Reshaping a minibinder against the immunity protein CdiI

The starting design is an 82-residue minibinder that lays its second helix across the strands and loops of its target, the ribonuclease toxin immunity protein CdiI from Brevibacillus.

Target sequence: MRNFEEYAQMFPNKEGNFSTVIEYFFLLSDHDFMEALESMAEGYGFSANYRGFNFPDSYHPEEDGYFEEGVEFFITYGPGGETNQTIIDNHSYVMYLEIACNDFLTRHSQFDDEVKRYLAQIRDNLNLYK

Starting design: AFREVLRFLQAMEEGGVRNDRYVIKSLRQLVLRLVGKDDERREDQRFAFIQAIKAYLERGEYPSREEIRDAFRAAFGDELLN

The predicted pose of the binder on its target:
Amino acid sequence: MRNFEEYAQMFPNKEGNFSTVIEYFFLLSDHDFMEALESMAEGYGFSANYRGFNFPDSYHPEEDGYFEEGVEFFITYGPGGETNQTIIDNHSYVMYLEIACNDFLTRHSQFDDEVKRYLAQIRDNLNLYK
Amino acid sequence: AFREVLRFLQAMEEGGVRNDRYVIKSLRQLVLRLVGKDDERREDQRFAFIQAIKAYLERGEYPSREEIRDAFRAAFGDELLN
Repeated sequence: MRNFEEYAQMFPNKEGNFSTVIEYFFLLSDHDFMEALESMAEGYGFSANYRGFNFPDSYHPEEDGYFEEGVEFFITYGPGGETNQTIIDNHSYVMYLEIACNDFLTRHSQFDDEVKRYLAQIRDNLNLYK
Repeated sequence: AFREVLRFLQAMEEGGVRNDRYVIKSLRQLVLRLVGKDDERREDQRFAFIQAIKAYLERGEYPSREEIRDAFRAAFGDELLN
């Protein structure tokens, strides 16, 4: 069984806002992983177990919390707890996602082709193949 | 679309979810899927609906079935109420 510190070592930067993103992936259950990844590939946010992510098109420009670029990750610590949230840039998002996917595949190698397909779609959606 | 939104809000209420930020973040996701994200006019409609629900939650209670229906109709019209 891994703990957060061991999990976080897989990532290049675990300070500040990135700590929240790493914690999101650490807490994302294996059960929900493929549904979350599919939602990312479709371009929609996803919430489960009081945690999730959002893209800018979920927000209206006049809303508090609106952001123009990147991905919002949020963690709520129980039904009455506080919400911790952060926004990271798209390049960091894909890099951290790929690390999380590689870890997931060490336990669920049967999803290798499907995960690779979703990751390619995500990169295409974000125009990261310059 | 209305029925899925109603079911979501009722489930959050039944679960005792009191974190407004979580409920609203999740509601945005659901409404975006159900009402389409590619039409700019839908963007303002979704905003109006989200703000209406948010106002109830900020006062400390979930809107009733009728209040949700009224807010949904006001934002999206009758065509999406089935």

The binder loop before that helix reaches target Tyr50 and Pro79, the loop after it meets target Tyr44 and Asp57, and the third helix sits beside target His60 and Glu63. All structures, and all verdicts on whether binding improves, weakens or holds, come from computation rather than measurement. Each variant makes substitutions in the working design, the best binder so far, and these carry forward only if it ranks higher.

Problem: Binder Asn19, in a loop, rests on target Thr76 and hydrogen-bonds to Thr83 and the backbones of Pro79 and Gly81. What follows from changing asparagine 19 to glutamine?

Solution: The rank is about the same, so asparagine stays. Glutamine keeps Thr76 and the Gly81 bond but trades the other two bonds for packing on Gly81 and Glu82, apparently an even exchange.

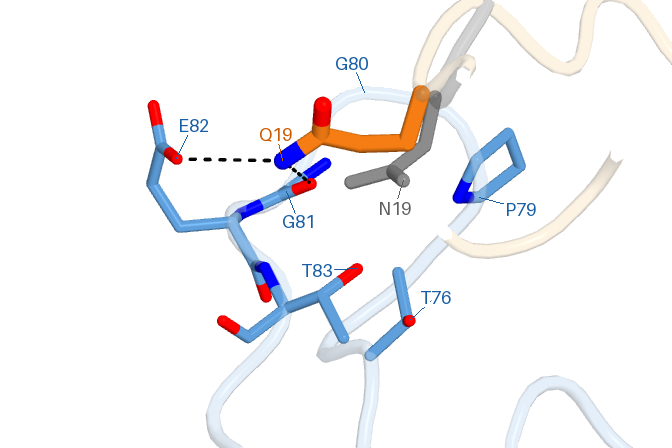
Asparagine 19 to glutamine, with the old side chain gray, the new one orange, and target residues including Thr76 and Gly81 blue. The close-ups each come from a single predicted structure, whose polar contacts are dashed; the text counts only contacts that most of the models share.

Problem: Binder Lys25, on the second helix, forms a salt bridge with target Glu72, hydrogen-bonds to Tyr59 and Gln85, and lies against Phe74. Binder Phe47, on the third, touches target His60 and Glu63. What if lysine 25 goes to arginine and phenylalanine 47 to histidine?

Solution: Predicted affinity falls sharply. Histidine keeps both neighbours, while arginine retains Glu72 and Phe74 but loses both hydrogen bonds. Those bonds may matter, though this pair cannot apportion the blame.

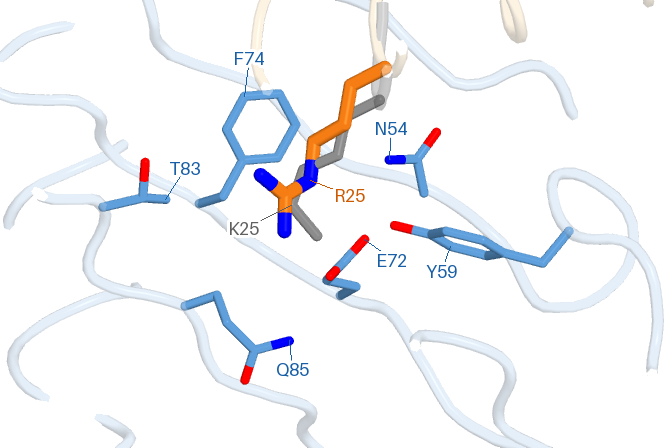
Lysine 25 to arginine, with target Tyr59, Glu72, Phe74 and Gln85.

Problem: Binder Tyr22, on the second helix, nestles among target Ser47, Tyr50, Phe74 and Thr76, bonding to the Tyr50 backbone. Binder Lys37, in a loop, pairs with target Asp57, touches Tyr44 and bonds to the Gly43 backbone. How do tyrosine 22 to arginine and lysine 37 to asparagine fare?

Solution: The variant ranks far lower. It cannot be placed reliably on the target, so its contacts are unknown. Removing aromatic packing and a salt bridge together plausibly costs two anchors.

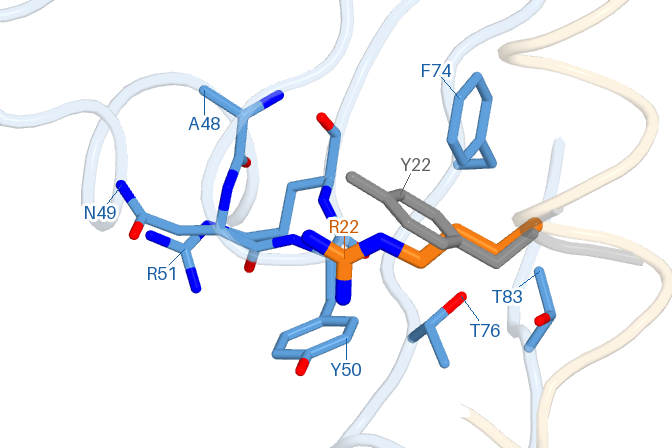
Tyrosine 22 to arginine, overlaid on the earlier design's pose, with target Tyr50, Phe74 and Thr76.

Problem: Binder Arg33, late in the second helix, forms a salt bridge with target Glu42, hydrogen-bonds to Ser39 and leans on Tyr44. What does arginine 33 to tyrosine do?

Solution: It ranks lower. The ring only grazes Tyr44, and both polar links vanish, probably because a rigid, neutral side chain cannot replace a flexible, charged one here.

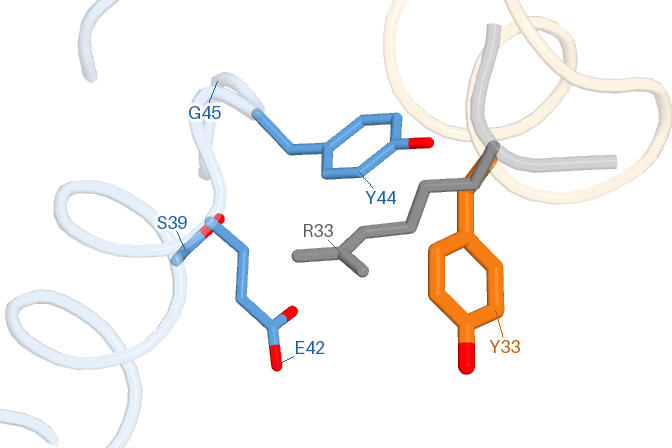
Arginine 33 to tyrosine, with target Ser39, Glu42 and Tyr44.

Problem: With binder Arg33 still engaging target Ser39, Glu42 and Tyr44, what about arginine 33 to valine?

Solution: Predicted affinity falls steeply. Valine packs against Tyr44 but reaches neither polar partner. The contacts do not explain why it trails tyrosine; its branched shape, unfavorable in helices, may contribute.

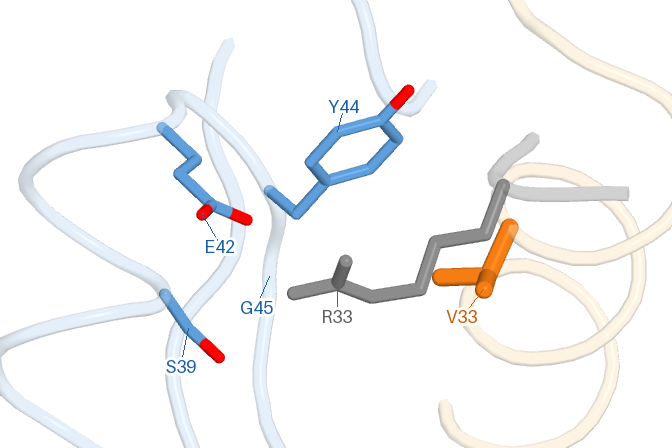
Arginine 33 to valine, beside target Ser39, Glu42 and Tyr44.

Problem: Binder Lys25 sits among target Tyr59, Glu72, Phe74 and Gln85. How does lysine 25 to arginine fare alone?

Solution: This variant ranks lower. The Tyr59 and Gln85 bonds disappear again, and nearby binder residues lose hold of target Pro79 and Thr83. Lysine's compact tip seems to fit better than arginine's broad one. The earlier pair fell further, suggesting that histidine at binder position 47 added a cost.

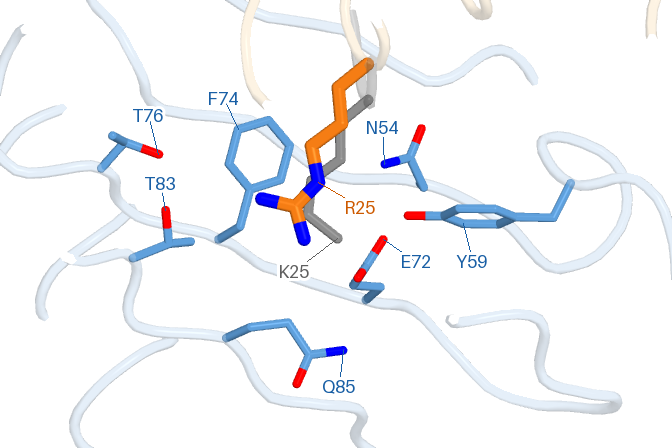
Lysine 25 to arginine, among target Tyr59, Glu72, Thr83 and Gln85.

Problem: Binder Glu43, on the third helix, rests against target His60. What comes of glutamate 43 to arginine?

Solution: Predicted affinity rises, and Arg43 joins the working design. It touches target Pro61 as well as His60, while binder Leu32 gains target Ser58. No salt bridge appears, but positive charge probably suits a target loop carrying Glu62, Glu63 and Asp64.

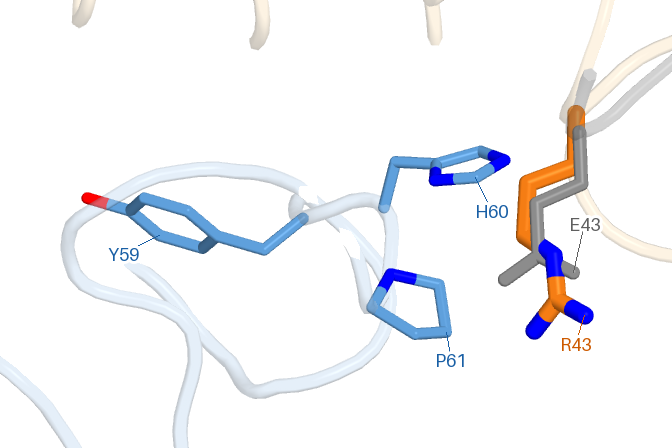
Glutamate 43 to arginine, with target Tyr59, His60 and Pro61.

Problem: The ring of binder Tyr22 contacts target Ser47, Tyr50, Phe74 and Thr76. What is the effect of tyrosine 22 to methionine?

Solution: The design ranks far lower. Methionine still touches Tyr50 and Thr76 but gives up Ser47, Phe74 and the bond to the Tyr50 backbone. A flexible hydrophobic chain appears a poor replacement for a broad ring with a hydroxyl.

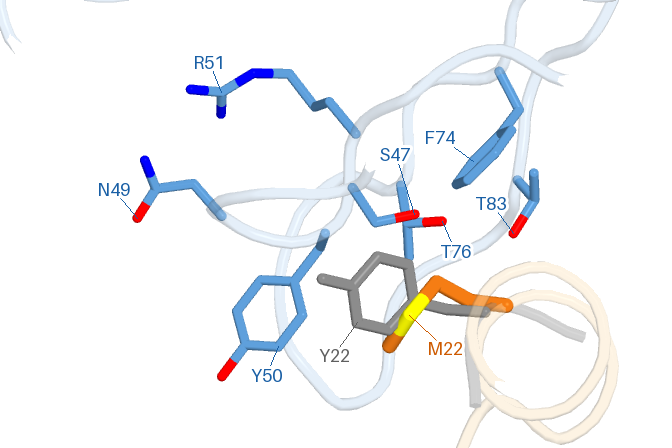
Tyrosine 22 to methionine, with target Ser47, Tyr50, Phe74 and Thr76.

Problem: Binder Val17, in a loop, touches target Tyr50; binder Arg33 pairs with target Glu42; and binder Arg46, on the third helix, grazes target Asp57. How do valine 17 to threonine, arginine 33 to lysine and arginine 46 to lysine fare together?

Solution: They rank lower. Thr17 hydrogen-bonds to Tyr50, Lys46 finds no lasting partner, and Lys33 keeps target Ser39 and Tyr44 but misses Glu42. Lysine's shorter reach there is a plausible cause, though not an isolated one.

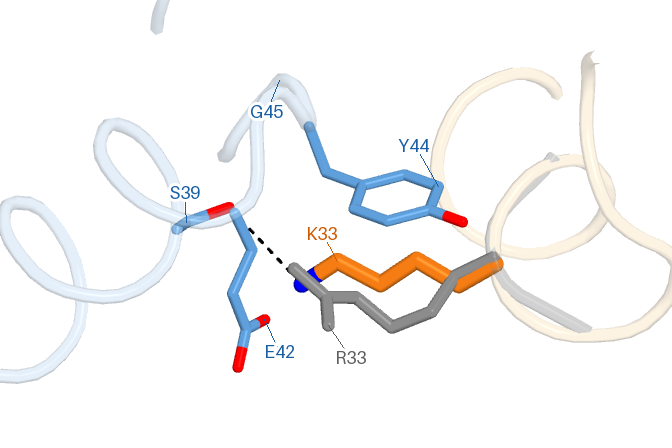
Arginine 33 to lysine, with target Ser39, Glu42 and Tyr44.

Problem: Binder Asn19 contacts target Thr76, Pro79, Gly81 and Thr83, while binder Leu32, on the second helix, lies against target Tyr44 and Ser58. What happens with asparagine 19 to serine and leucine 32 to arginine?

Solution: Predicted affinity falls. Serine loses Thr76 and Gly81. Arg32 gains a salt bridge with target Asp57 and a bond to the Gly43 backbone, but binder Lys37 loses those very links. The arginine may simply displace a neighbour that already did the job.

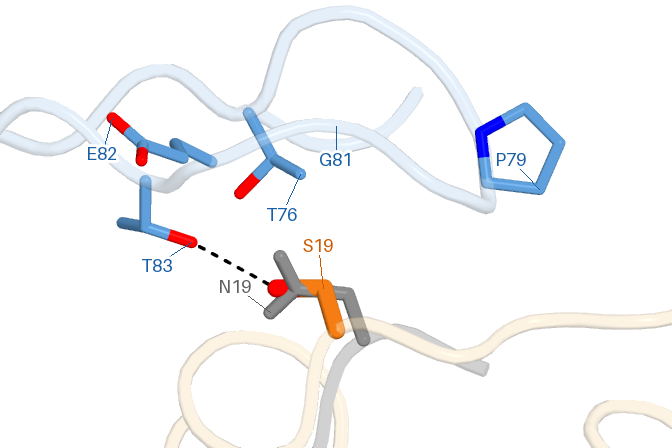
Asparagine 19 to serine, with target Thr76, Pro79, Gly81 and Thr83.

Problem: On the binder's second helix, Asp20 has no regular partner, Ser26 hydrogen-bonds to target Ser47, and Leu32 touches target Tyr44 and Ser58. What of aspartate 20 to tyrosine, serine 26 to alanine and leucine 32 to asparagine?

Solution: The variant ranks higher, and all three carry forward. Asn32 keeps Tyr44 and bonds to the Ser58 backbone, Ala26 only brushes Ser47, and Tyr20 remains unpartnered. The new bond, alanine's preference for helices, or one less negative charge near an acidic target could each help.

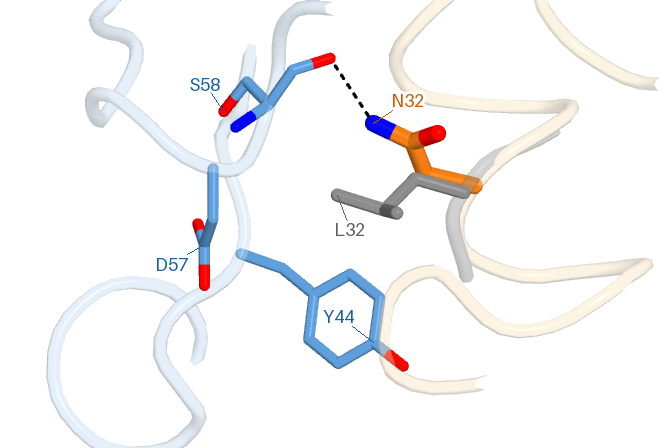
Leucine 32 to asparagine, with target Tyr44, Asp57 and Ser58.

Problem: Binder Arg21, on the second helix, skims target Thr83, and binder Phe47 now lies against target His60, Glu62 and Glu63. Where do arginine 21 to glutamate and phenylalanine 47 to tyrosine leave the design?

Solution: Predicted affinity rises, and both enter the working design. Glu21 settles against Thr83, while Tyr47 keeps the same neighbours. Closer packing or a more polar ring beside a polar loop may help, but the contacts change too little to say which.

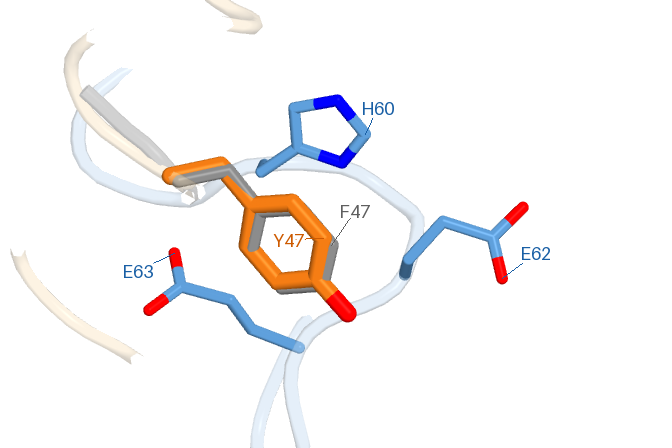
Phenylalanine 47 to tyrosine, with target His60, Glu62 and Glu63.

Problem: Binder Arg28, on the second helix, lies along target Tyr59 and Glu63, forming a salt bridge with the latter. Binder Arg43 covers target His60 and Pro61. What do arginine 28 to lysine and arginine 43 to glutamine do?

Solution: The pair ranks lower. Lys28 keeps the bridge without the packing, and Gln43 loses Pro61. A bridge from binder Lys54 to target Asp64 also goes, as does binder Asn32's hydrogen bond. A looser grip along this stretch of the target is the likely cost.

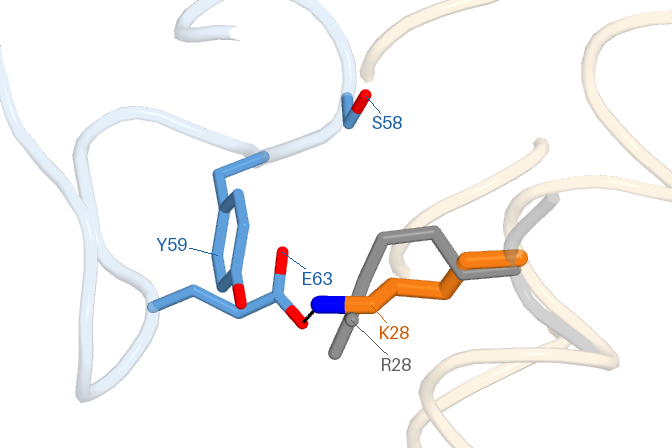
Arginine 28 to lysine, with target Ser58, Tyr59 and Glu63.

Problem: Binder Lys25 touches target Phe74 and makes polar links to Tyr59, Glu72 and Gln85. How does lysine 25 to phenylalanine compare?

Solution: Predicted affinity falls. The ring packs widely, against target Ser47, Gly52, Phe53, Asn54 and Phe74, yet that apparently fails to repay the lost salt bridge and hydrogen bonds.

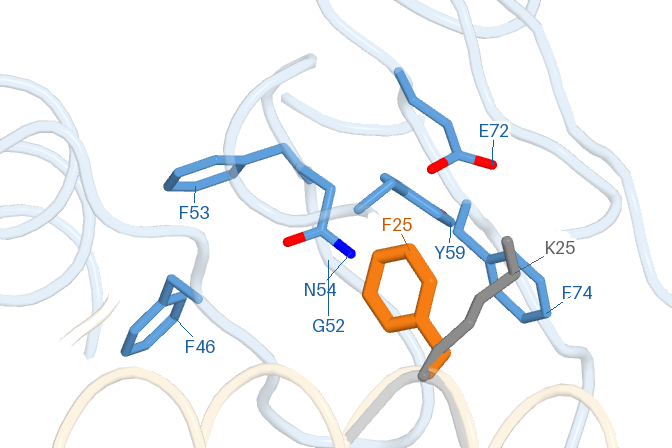
Lysine 25 to phenylalanine, with target Phe53, Asn54, Glu72 and Phe74.

Problem: Binder Arg28 holds target Tyr59 and Glu63. Binder Gly36, in a loop, and Ile50, on the third helix, lightly touch target Tyr44 and Glu63 respectively. What results from arginine 28 to alanine, glycine 36 to serine and isoleucine 50 to leucine?

Solution: This combination ranks lower. Ala28 and Ser36 make no persistent contact, and Leu50 stays marginal. Losing arginine's bridge and packing is the likeliest reason, although the loop may also miss glycine's flexibility.

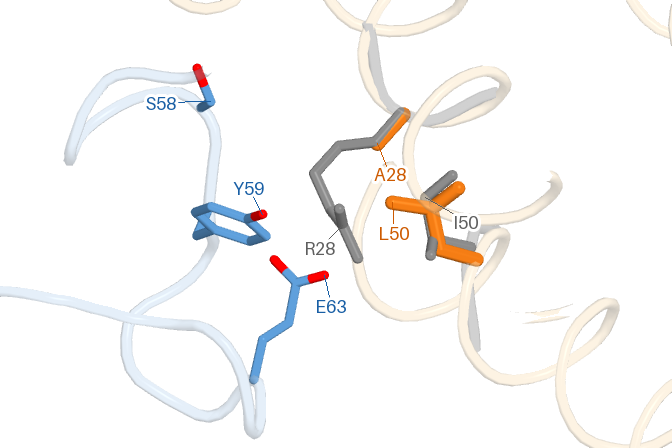
Arginine 28 to alanine and isoleucine 50 to leucine, with target Ser58, Tyr59 and Glu63.

Problem: Binder Gln29, midway along the second helix, rests on target Gly45 and Phe46, hydrogen-bonding to the backbones of Phe46, Ser47 and Phe53 and the side chains of Ser47 and Asn54. Binder Lys37 pairs with target Asp57, and binder Ile50 grazes target Glu63. What about glutamine 29 to arginine, lysine 37 to leucine and isoleucine 50 to threonine?

Solution: The variant ranks far lower, and no dependable bound arrangement emerges. Disrupting glutamine's network while removing lysine's salt bridge could account for it, but the effects cannot be separated.

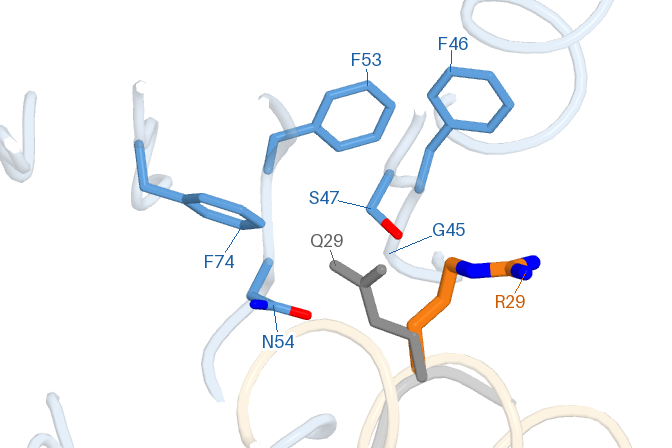
Glutamine 29 to arginine, with target Phe46, Ser47, Phe53 and Asn54.

Problem: Binder Asp38, in a loop, sits near the similarly charged target Asp57, and binder Arg43 touches target His60 and Pro61. How do aspartate 38 to asparagine and arginine 43 to methionine fare?

Solution: Predicted affinity holds roughly level, and neither is kept. Asn38 brushes Asp57, and Met43 retains only His60. Relief of repulsion may offset the loss of arginine, or both effects may be small.

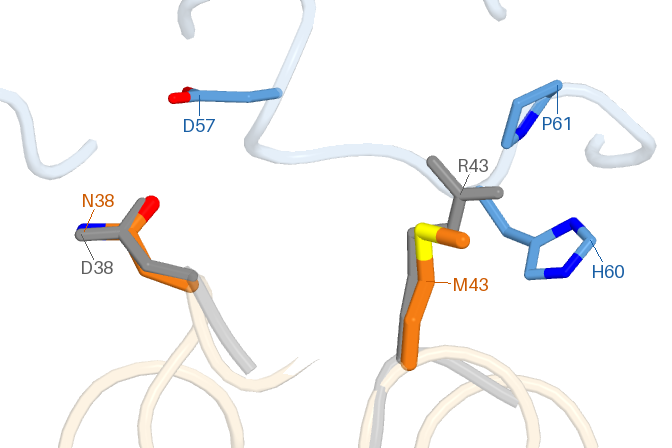
Arginine 43 to methionine and aspartate 38 to asparagine, with target Asp57, His60 and Pro61.

Problem: Binder Gln29 bonds to target Phe46, Ser47, Phe53 and Asn54, and binder Asp38 remains near target Asp57. What follows glutamine 29 to lysine with aspartate 38 to glutamate?

Solution: There is a large fall in predicted affinity. Glu38 gains a hydrogen bond to target Tyr44, but Lys29, though still against target Gly45 and Phe46, makes none of glutamine's bonds. That probably dominates: an amide both donates and accepts hydrogen bonds, whereas lysine only donates.

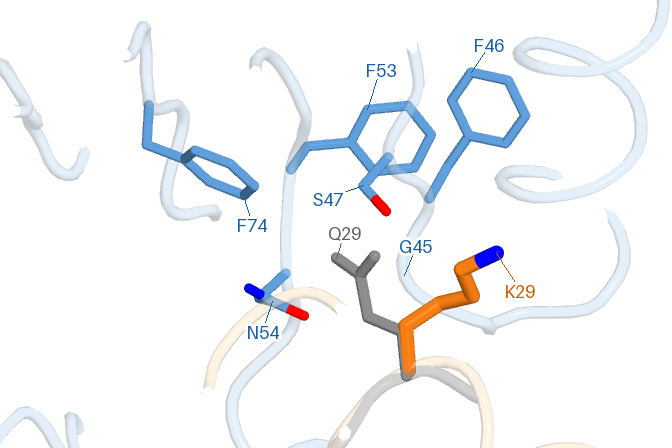
Glutamine 29 to lysine, with target Phe46, Ser47, Phe53 and Asn54.

Problem: Binder Arg33 continues to contact target Ser39, Glu42 and Tyr44. What does arginine 33 to glutamate bring?

Solution: It ranks lower. Glutamate merely skims Tyr44 and makes neither polar link. Every replacement tried here loses the Glu42 bridge, suggesting that the site needs both positive charge and reach.

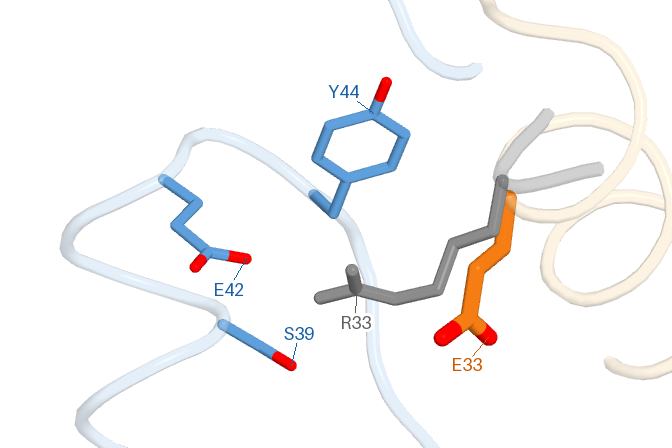
Arginine 33 to glutamate, with target Ser39, Glu42 and Tyr44.

The best design overall ranks far higher than the start and has a confidently predicted interface. It combines aspartate 20 to tyrosine, arginine 21 to glutamate, serine 26 to alanine, leucine 32 to asparagine, glutamate 43 to arginine and phenylalanine 47 to tyrosine.

Final design: AFREVLRFLQAMEEGGVRNYEYVIKALRQLVNRLVGKDDERRRDQRYAFIQAIKAYLERGEYPSREEIRDAFRAAFGDELLN

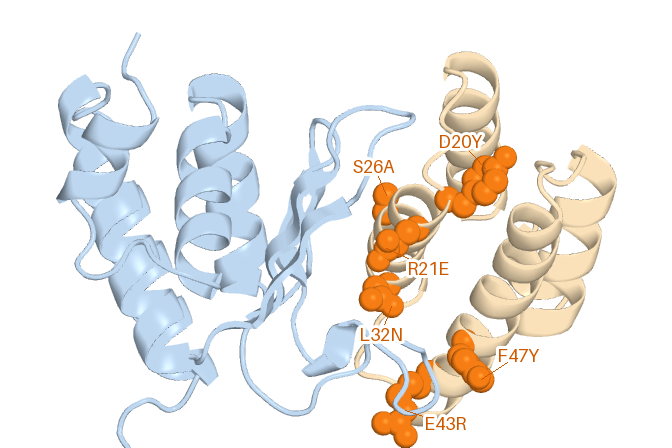
The final complex, with the target pale blue, the binder pale orange, and side chains that differ from the start as orange spheres.

The predictions favor a binder whose second helix carries the interface. They favor tyrosine at 22 against target Tyr50 and Phe74, lysine at 25 among target Tyr59, Glu72 and Gln85, and glutamine at 29 bonding to the target backbone. Long, positive side chains suit the surrounding acids: arginine at 33 for target Glu42 and, judging from combined substitutions, arginine at 28 for target Glu63 and lysine at 37 for target Asp57.

Predicted gains lie around this core. Arginine is preferred to glutamate at binder position 43, beside the target's acidic loop, while Tyr20, Glu21, Ala26, Asn32 and Tyr47 are supported only in groups. The predictions argue against removing the ring at 22, trading polar networks for packing, competing for a partner that a neighbour already holds, and treating lysine and arginine as interchangeable.